Starting nanobody (VHH): DVQLVESGGGLVQPGGSLRLSCAASESIVSKYDMAWYRQGPGEQRELVAVIMIYGYTAYADSVKGRFTISRDNAKNMVYLLMSNLRPEDTAVYYCNRLHGGPWGQGTQVTVSS

Target, a transferase from Actinomycetes: MGEPEYGYAVRRVYPGTGASTVVGAGVVLPPGASIYAGATIGDDTTIGHNTLLRTNVRVGSGSQLAANLTIERGCVIGDGVRCSPGSHLTADTVISDRASAPGCAPSTTRN

The starting design rests against a patch of target loops, using all three CDRs and part of its framework. Residues are numbered sequentially along each chain, not by an antibody scheme. Every structure and outcome described here is a computer prediction, not a measurement.

In CDR1, the binder's D33 lies against target R58 and forms a salt bridge with it. In CDR2, V50 touches target V76, M52 meets target N56 and R58, and Y54 reaches target T17 and G18. The binder's Y56 rests on target G74 and D92 and hydrogen-bonds to the latter. In CDR3, L98 sits against target R58 and V76, while H99 covers target R58, V59 and G60 and hydrogen-bonds to the backbone of target I77. Framework L47 contacts target V76, V94 and S96, with a backbone hydrogen bond to S96. Each variant is made from the best design so far, the parent sequence, and compared with it.

The variant K31I/Y54F/Y56H is a much poorer predicted binder. K31 in CDR1 has no steady contact to lose, but the other mutations alter CDR2 tyrosines that touch the target. Phenylalanine removes the hydroxyl at 54, and histidine shortens the ring that reaches target D92 from 56. No reliable binding arrangement emerges, so the loss cannot be assigned to one mutation. The parent stays.

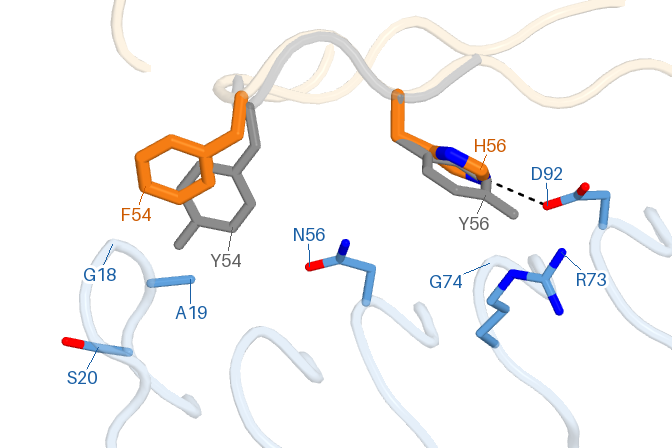
Y56H and Y54F near target G18, A19, N56, G74 and D92, with old side chains in gray, new ones in orange and target residues in blue. Throughout, dashed lines are the polar contacts of just the one model drawn; some don't hold up in repeat predictions, and the text doesn't count them.

With V29I, predicted binding is improved. Neither valine nor isoleucine at this CDR1 position makes lasting contact with the target, so the contacts do not explain the gain. The extra methylene might help settle the loop, but that is conjecture. V29I is carried forward.

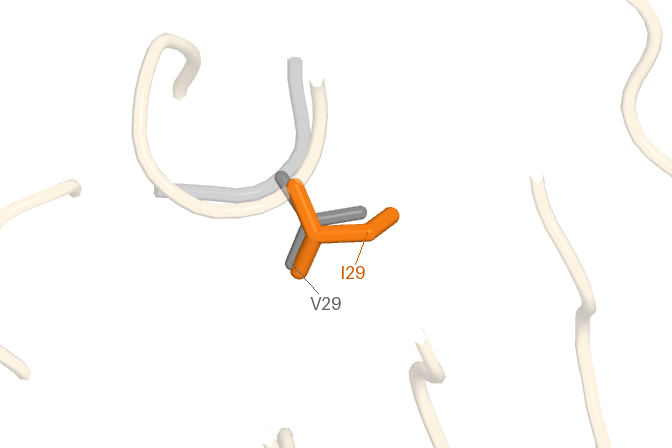
V29I, with no target residue close enough to be drawn.

H99Y is predicted to destabilize the complex. The tyrosine keeps histidine's contacts in CDR3, adds target G78, and hydrogen-bonds to the backbone of target R58, V59 and G60 as well as I77. The binder's E43, Q44 and E46 also pick up target R98. Elsewhere, however, packing is lost between binder D33 and target R58, binder L47 and target V76, and binder Y56 and target G74. The longer side chain seems to shift the nanobody, at a cost that its new hydrogen bonds do not repay. H99 remains.

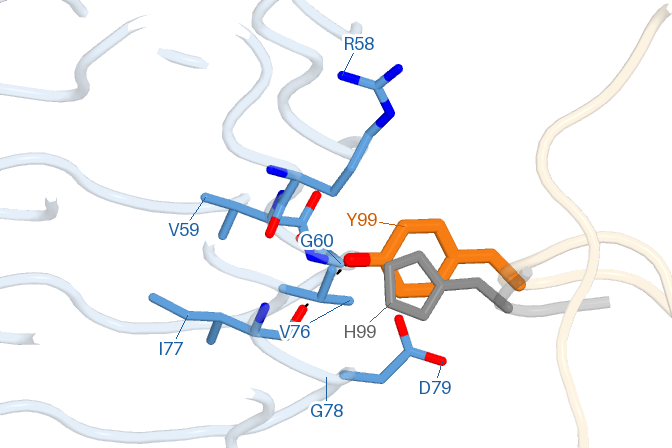
H99Y beside target R58, V59, G60, I77 and G78.

Predicted binding is sharply reduced for M52E/Y59M/L98Y. The binder's M52 and L98 both lay nonpolar side chains against target R58, whereas its Y59 in CDR2 only grazes target D92 and V94. A glutamate near an arginine may look attractive, but it puts a charge where methionine provides packing, and tyrosine needs more room than leucine. The variant has no dependable placement on the target to test either explanation, and it is dropped.

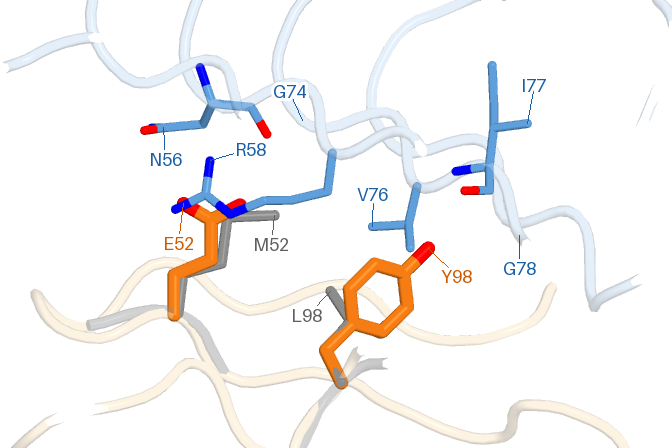
M52E and L98Y laid onto the parent's pose, near target N56, R58, V76 and I77.

M52Q/T57K/L98I likewise gives a far poorer predicted binder. Glutamine makes the side chain against target N56 and R58 more polar, and isoleucine moves the branch point of the one against target R58 and V76. Lysine adds charge at a CDR2 position with no steady contact. The model cannot place this variant with confidence. The packing around target R58 may be sensitive even to modest changes, though no mutation is isolated here. The parent is kept.

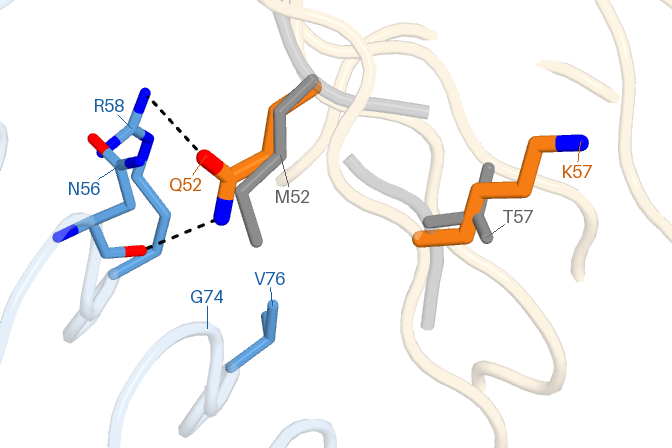
M52Q and T57K near target N56, R58, G74 and V76.

H99F is predicted to destabilize the complex strongly. Phenylalanine touches target V59, G60 and G78, but loses histidine's contact with R58 and cannot form its side-chain hydrogen bond to the I77 backbone. CDR2 also rearranges. Binder M52 gains target G74, and binder A58 and Y59 engage target D92, while binder Y56 loses both its packing and its hydrogen bond. In this parent, the ring appears to be accommodated at the expense of Y56, and the mutation is not kept.

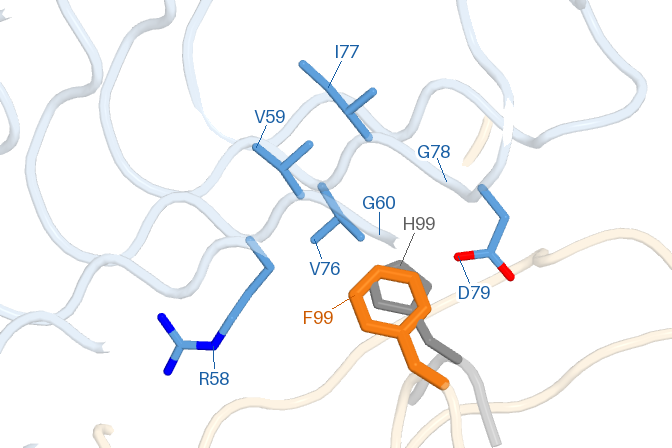
H99F near target R58, V59, G60, I77 and G78.

For D33V/A58W/Y59D, predicted binding is greatly reduced. Valine removes the charge that pairs with target R58. Tryptophan puts a very large ring in CDR2 where alanine just brushes target G74, V76 and V94, and aspartate at 59 brings a negative charge near target D92. Any of these could be harmful, and with no reliable complex they cannot be told apart. None is retained.

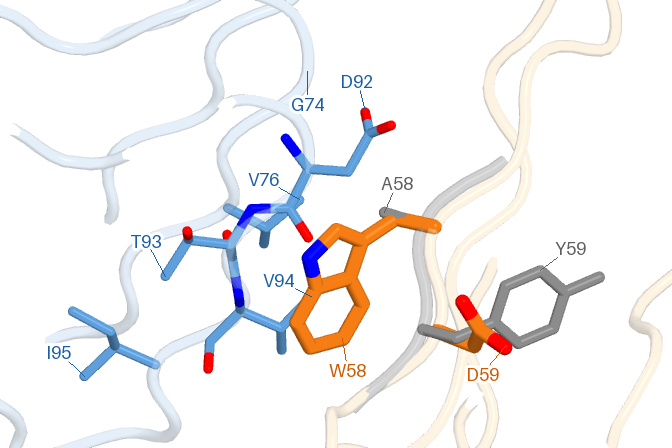
A58W and Y59D laid onto the parent's pose, near target G74, V76, D92 and V94.

Y56F is a much poorer predicted binder. The mutation keeps the ring that lies on target G74 and D92 and removes only the hydroxyl, yet the model no longer settles on a binding arrangement. This suggests that the hydrogen bond to D92 is important for positioning CDR2. The parent keeps its tyrosine.

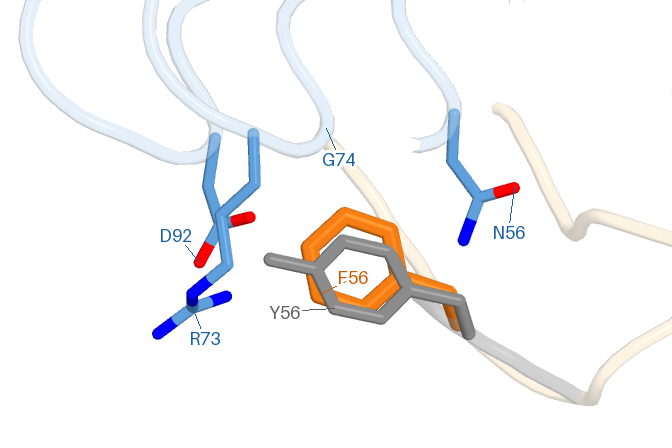
Y56F near target N56, R73, G74 and D92.

A58V is predicted to stabilize the complex. Where the binder's alanine only skims the surface, valine packs against target V76, D92 and V94. Its added methyl groups probably fill a small gap, and their nonpolar character suits the neighboring target valines. A58V joins V29I in the parent sequence.

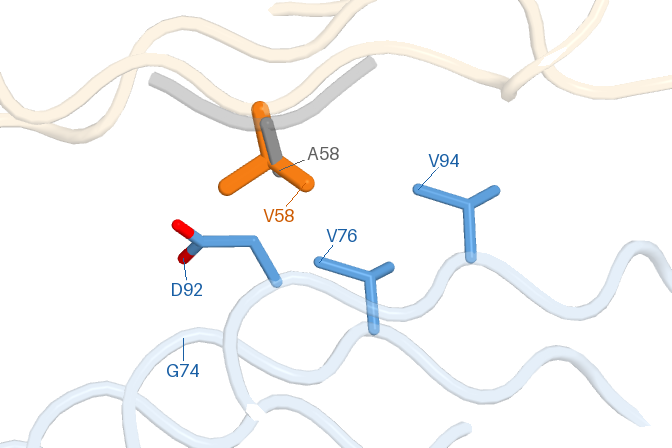
A58V among target G74, V76, D92 and V94.

With D33Y, predicted binding is reduced by a wide margin. Tyrosine can stack against an arginine in principle, but here it replaces the salt bridge to target R58 and no credible complex results. Lost charge, added bulk or both may be responsible. D33 stays.

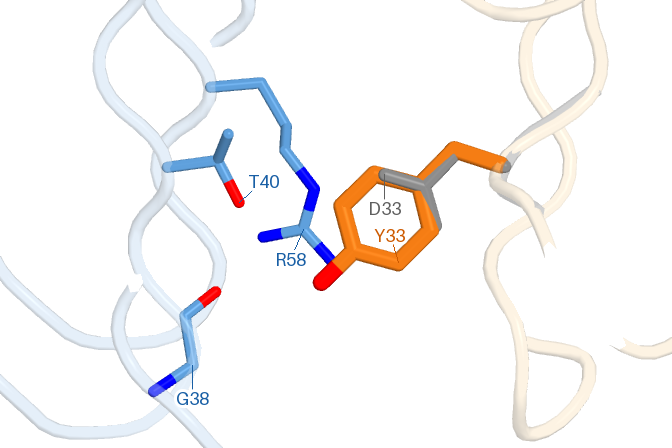
D33Y laid onto the parent's pose, near target G38, T40 and R58.

Y56R is predicted to destabilize the complex severely. Although arginine could pair with target D92, the model finds no dependable way to seat the variant. A long, flexible side chain may be a poor substitute for a rigid ring lying on target G74, and the nearby target R73 could repel it. The parent is unchanged.

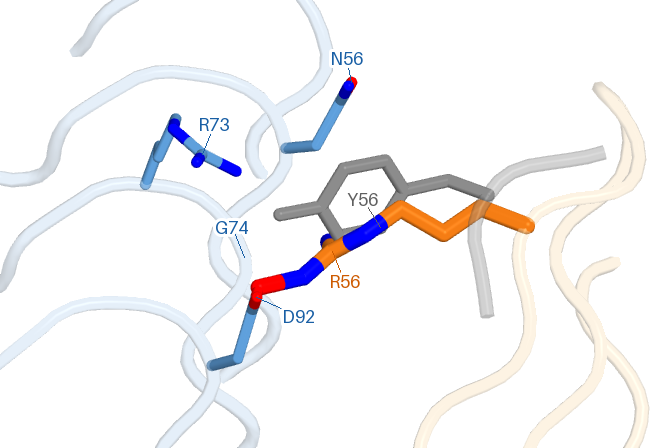
Y56R near target N56, R73, G74 and D92.

The combination Y56N/Y59E/L98M is a far poorer predicted binder. Asparagine can donate a hydrogen bond but lacks tyrosine's reach and flat surface. Glutamate places an acid near target D92, and methionine changes the shape presented to target R58 and V76. Again the binding arrangement is uncertain. Losing Y56 could be enough, given the single mutations there, but the others may contribute. The variant is set aside.

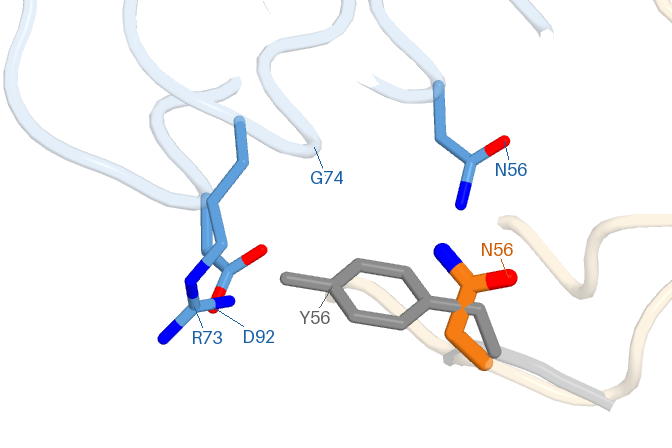
Y56N near target N56, R73, G74 and D92.

Y56H on its own leaves predicted binding reduced. Histidine preserves the hydrogen bond to target D92 but loses the packing on G74 and D92, while binder M52 moves from target N56 to G74. The penalty is milder than for phenylalanine or arginine. Together these variants suggest that the position needs both a well-placed donor and a ring large enough to pack. Tyrosine supplies both and is retained.

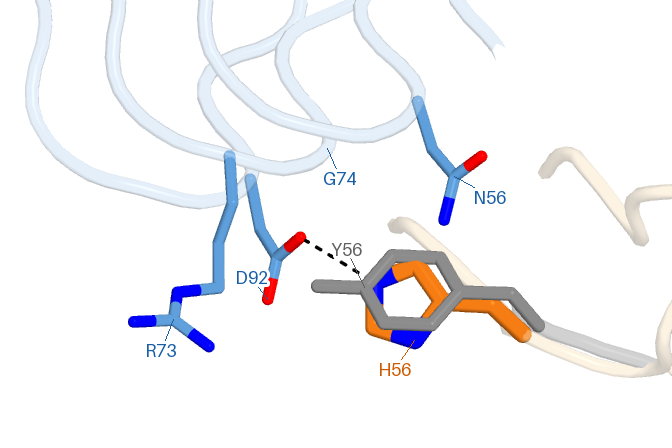
Y56H beside target N56, R73, G74 and D92.

H99L makes a poorer predicted binder. Leucine touches only target G60, giving up the contacts with R58 and V59 and the hydrogen bond to the I77 backbone. A branched aliphatic side chain apparently covers this stretch of loop less well than the flat imidazole. The mutation is not adopted.

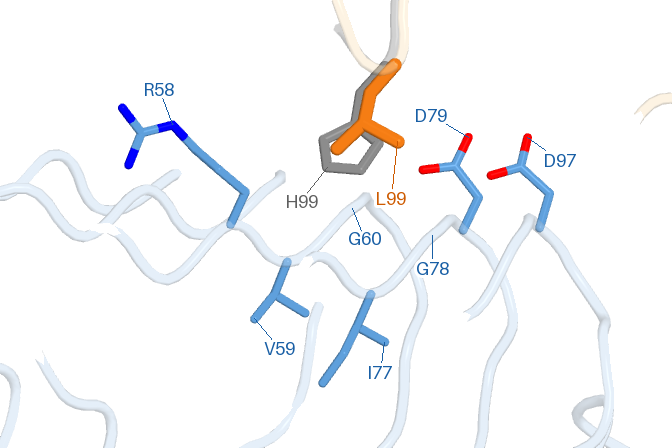
H99L near target R58, V59, G60 and I77.

Predicted binding is improved by Y54N/G55D/H99F. In the parent, binder Y54 rests on target A19, whereas the new asparagine hydrogen-bonds to target N56. D55, beside it in CDR2, makes no steady contact. F99 gives up histidine's hydrogen bond but spreads over target R58, V59, G60, V76, I77 and G78. Binder Y56 keeps its hold on target D92 and gains target N56, and binder V58 gains target G74.

H99F alone fared very differently in the earlier parent, which lacked A58V. One reading is that a more firmly seated CDR2 lets the phenyl ring settle without displacing Y56. No single mutation can be credited, and all three are carried forward.

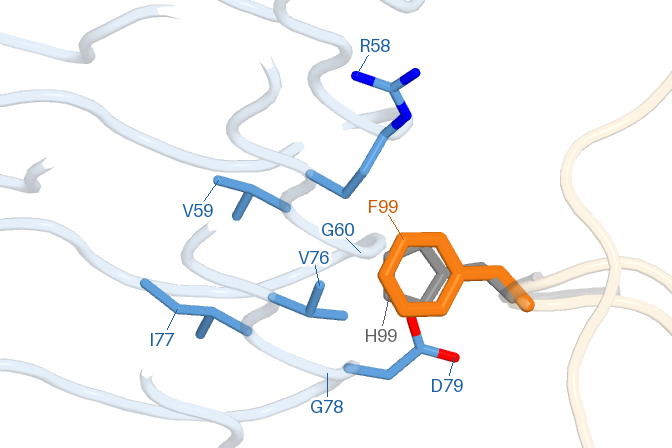
H99F against target R58, V59, G60, V76, I77 and G78.

Y56D is predicted to destabilize the complex greatly. The short aspartate only grazes target N56 and loses tyrosine's contacts with G74 and D92, the latter a like charge that probably repels it. The disruption spreads through CDR2: binder N54 loses its hydrogen bond, M52 slips from target N56 to G74, and V58 leaves target G74. Y56 thus seems to support its neighbors, and it stays.

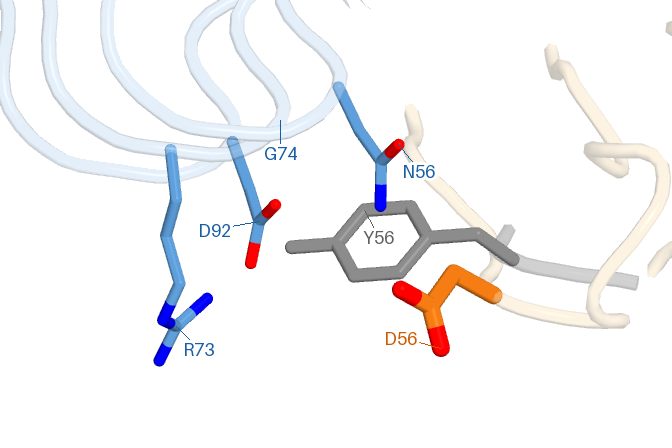
Y56D near target N56, R73, G74 and D92.

L98Y gives a much poorer predicted binder. The tyrosine keeps leucine's contacts with target R58 and V76 and adds a hydrogen bond to the I77 backbone. Its binder neighbor F99, however, loses target V76, I77 and G78 and touches T40 instead. The two rings probably compete for the same surface, so the parent keeps leucine.

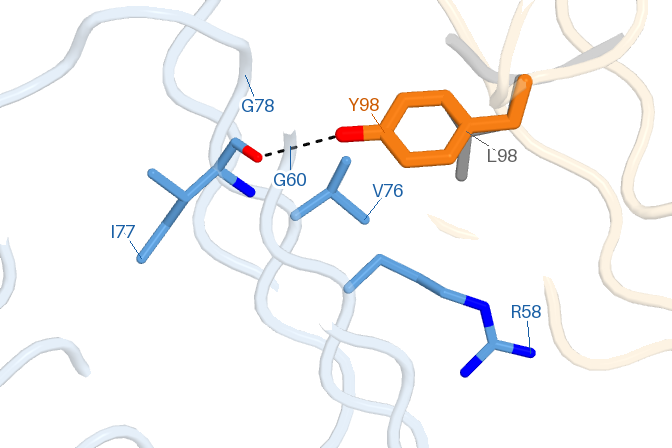
L98Y near target R58, G60, V76, I77 and G78.

With N54Y/Y56H/F99H, predicted binding is reduced. The restored Y54 makes no steady contact, so the hydrogen bond to target N56 is gone. H56 still bonds to target D92 but lacks tyrosine's packing. H99 regains the bond to the I77 backbone while covering less surface than phenylalanine. Binder D33 recovers packing on target R58, but M52 loses target N56 and V58 loses target G74. The result agrees with that of Y56H alone, though the share of each mutation is unknown. The parent stands.

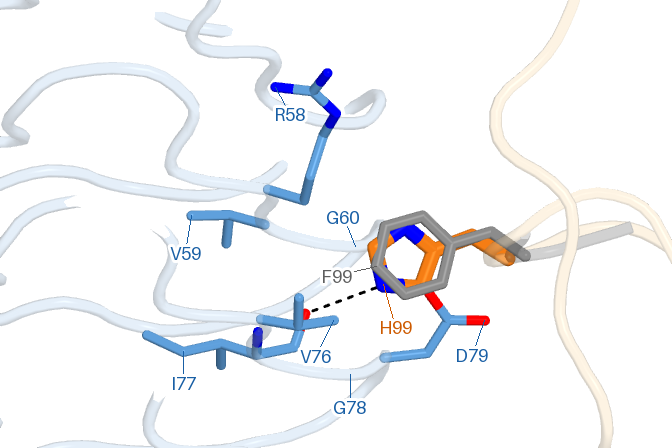
F99H near target R58, V59, G60, V76 and I77.

The best design overall carries V29I/Y54N/G55D/A58V/H99F. It is a far better predicted binder than the starting design, and its interface is modelled with confidence.

Final sequence: DVQLVESGGGLVQPGGSLRLSCAASESIISKYDMAWYRQGPGEQRELVAVIMINDYTVYADSVKGRFTISRDNAKNMVYLLMSNLRPEDTAVYYCNRLFGGPWGQGTQVTVSS

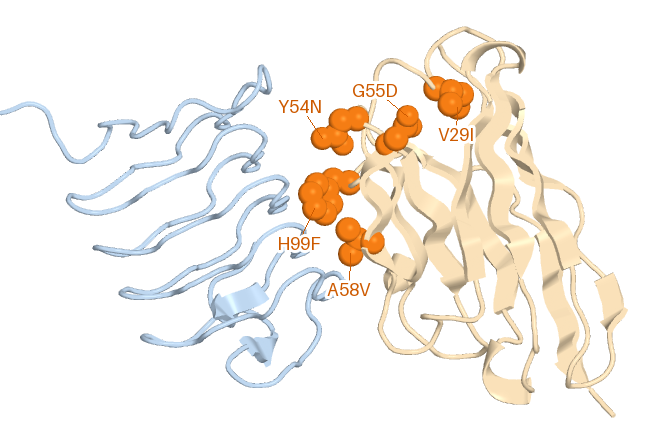
The whole final complex, with the target in pale blue, the binder in pale orange and the side chains that differ from the start as orange spheres.

The predictions favor a binder that surrounds target R58 with a small acid at 33 and nonpolar side chains at 52 and 98, here aspartate, methionine and leucine. They favor tyrosine at 56, whose ring packs on target G74 while its hydroxyl reaches D92, and a compact hydrophobic residue at 58, such as valine, against target V76 and V94. Framework L47 shares that valine patch, and K64 hydrogen-bonds to the backbone of target D92. Phenylalanine at 99 suits target R58 to G60 and V76 to G78, but is favored only in the company of V58, D55 and N54, which bonds to target N56. Isoleucine at 29 is preferred without any steady contact.

The changes to avoid, by these predictions, are replacing Y56, trading the acid at 33 for a bulky ring, crowding position 98 with tyrosine, and putting leucine or tyrosine at 99. An added hydrogen bond is not expected to help this interface when it comes at the cost of packing elsewhere.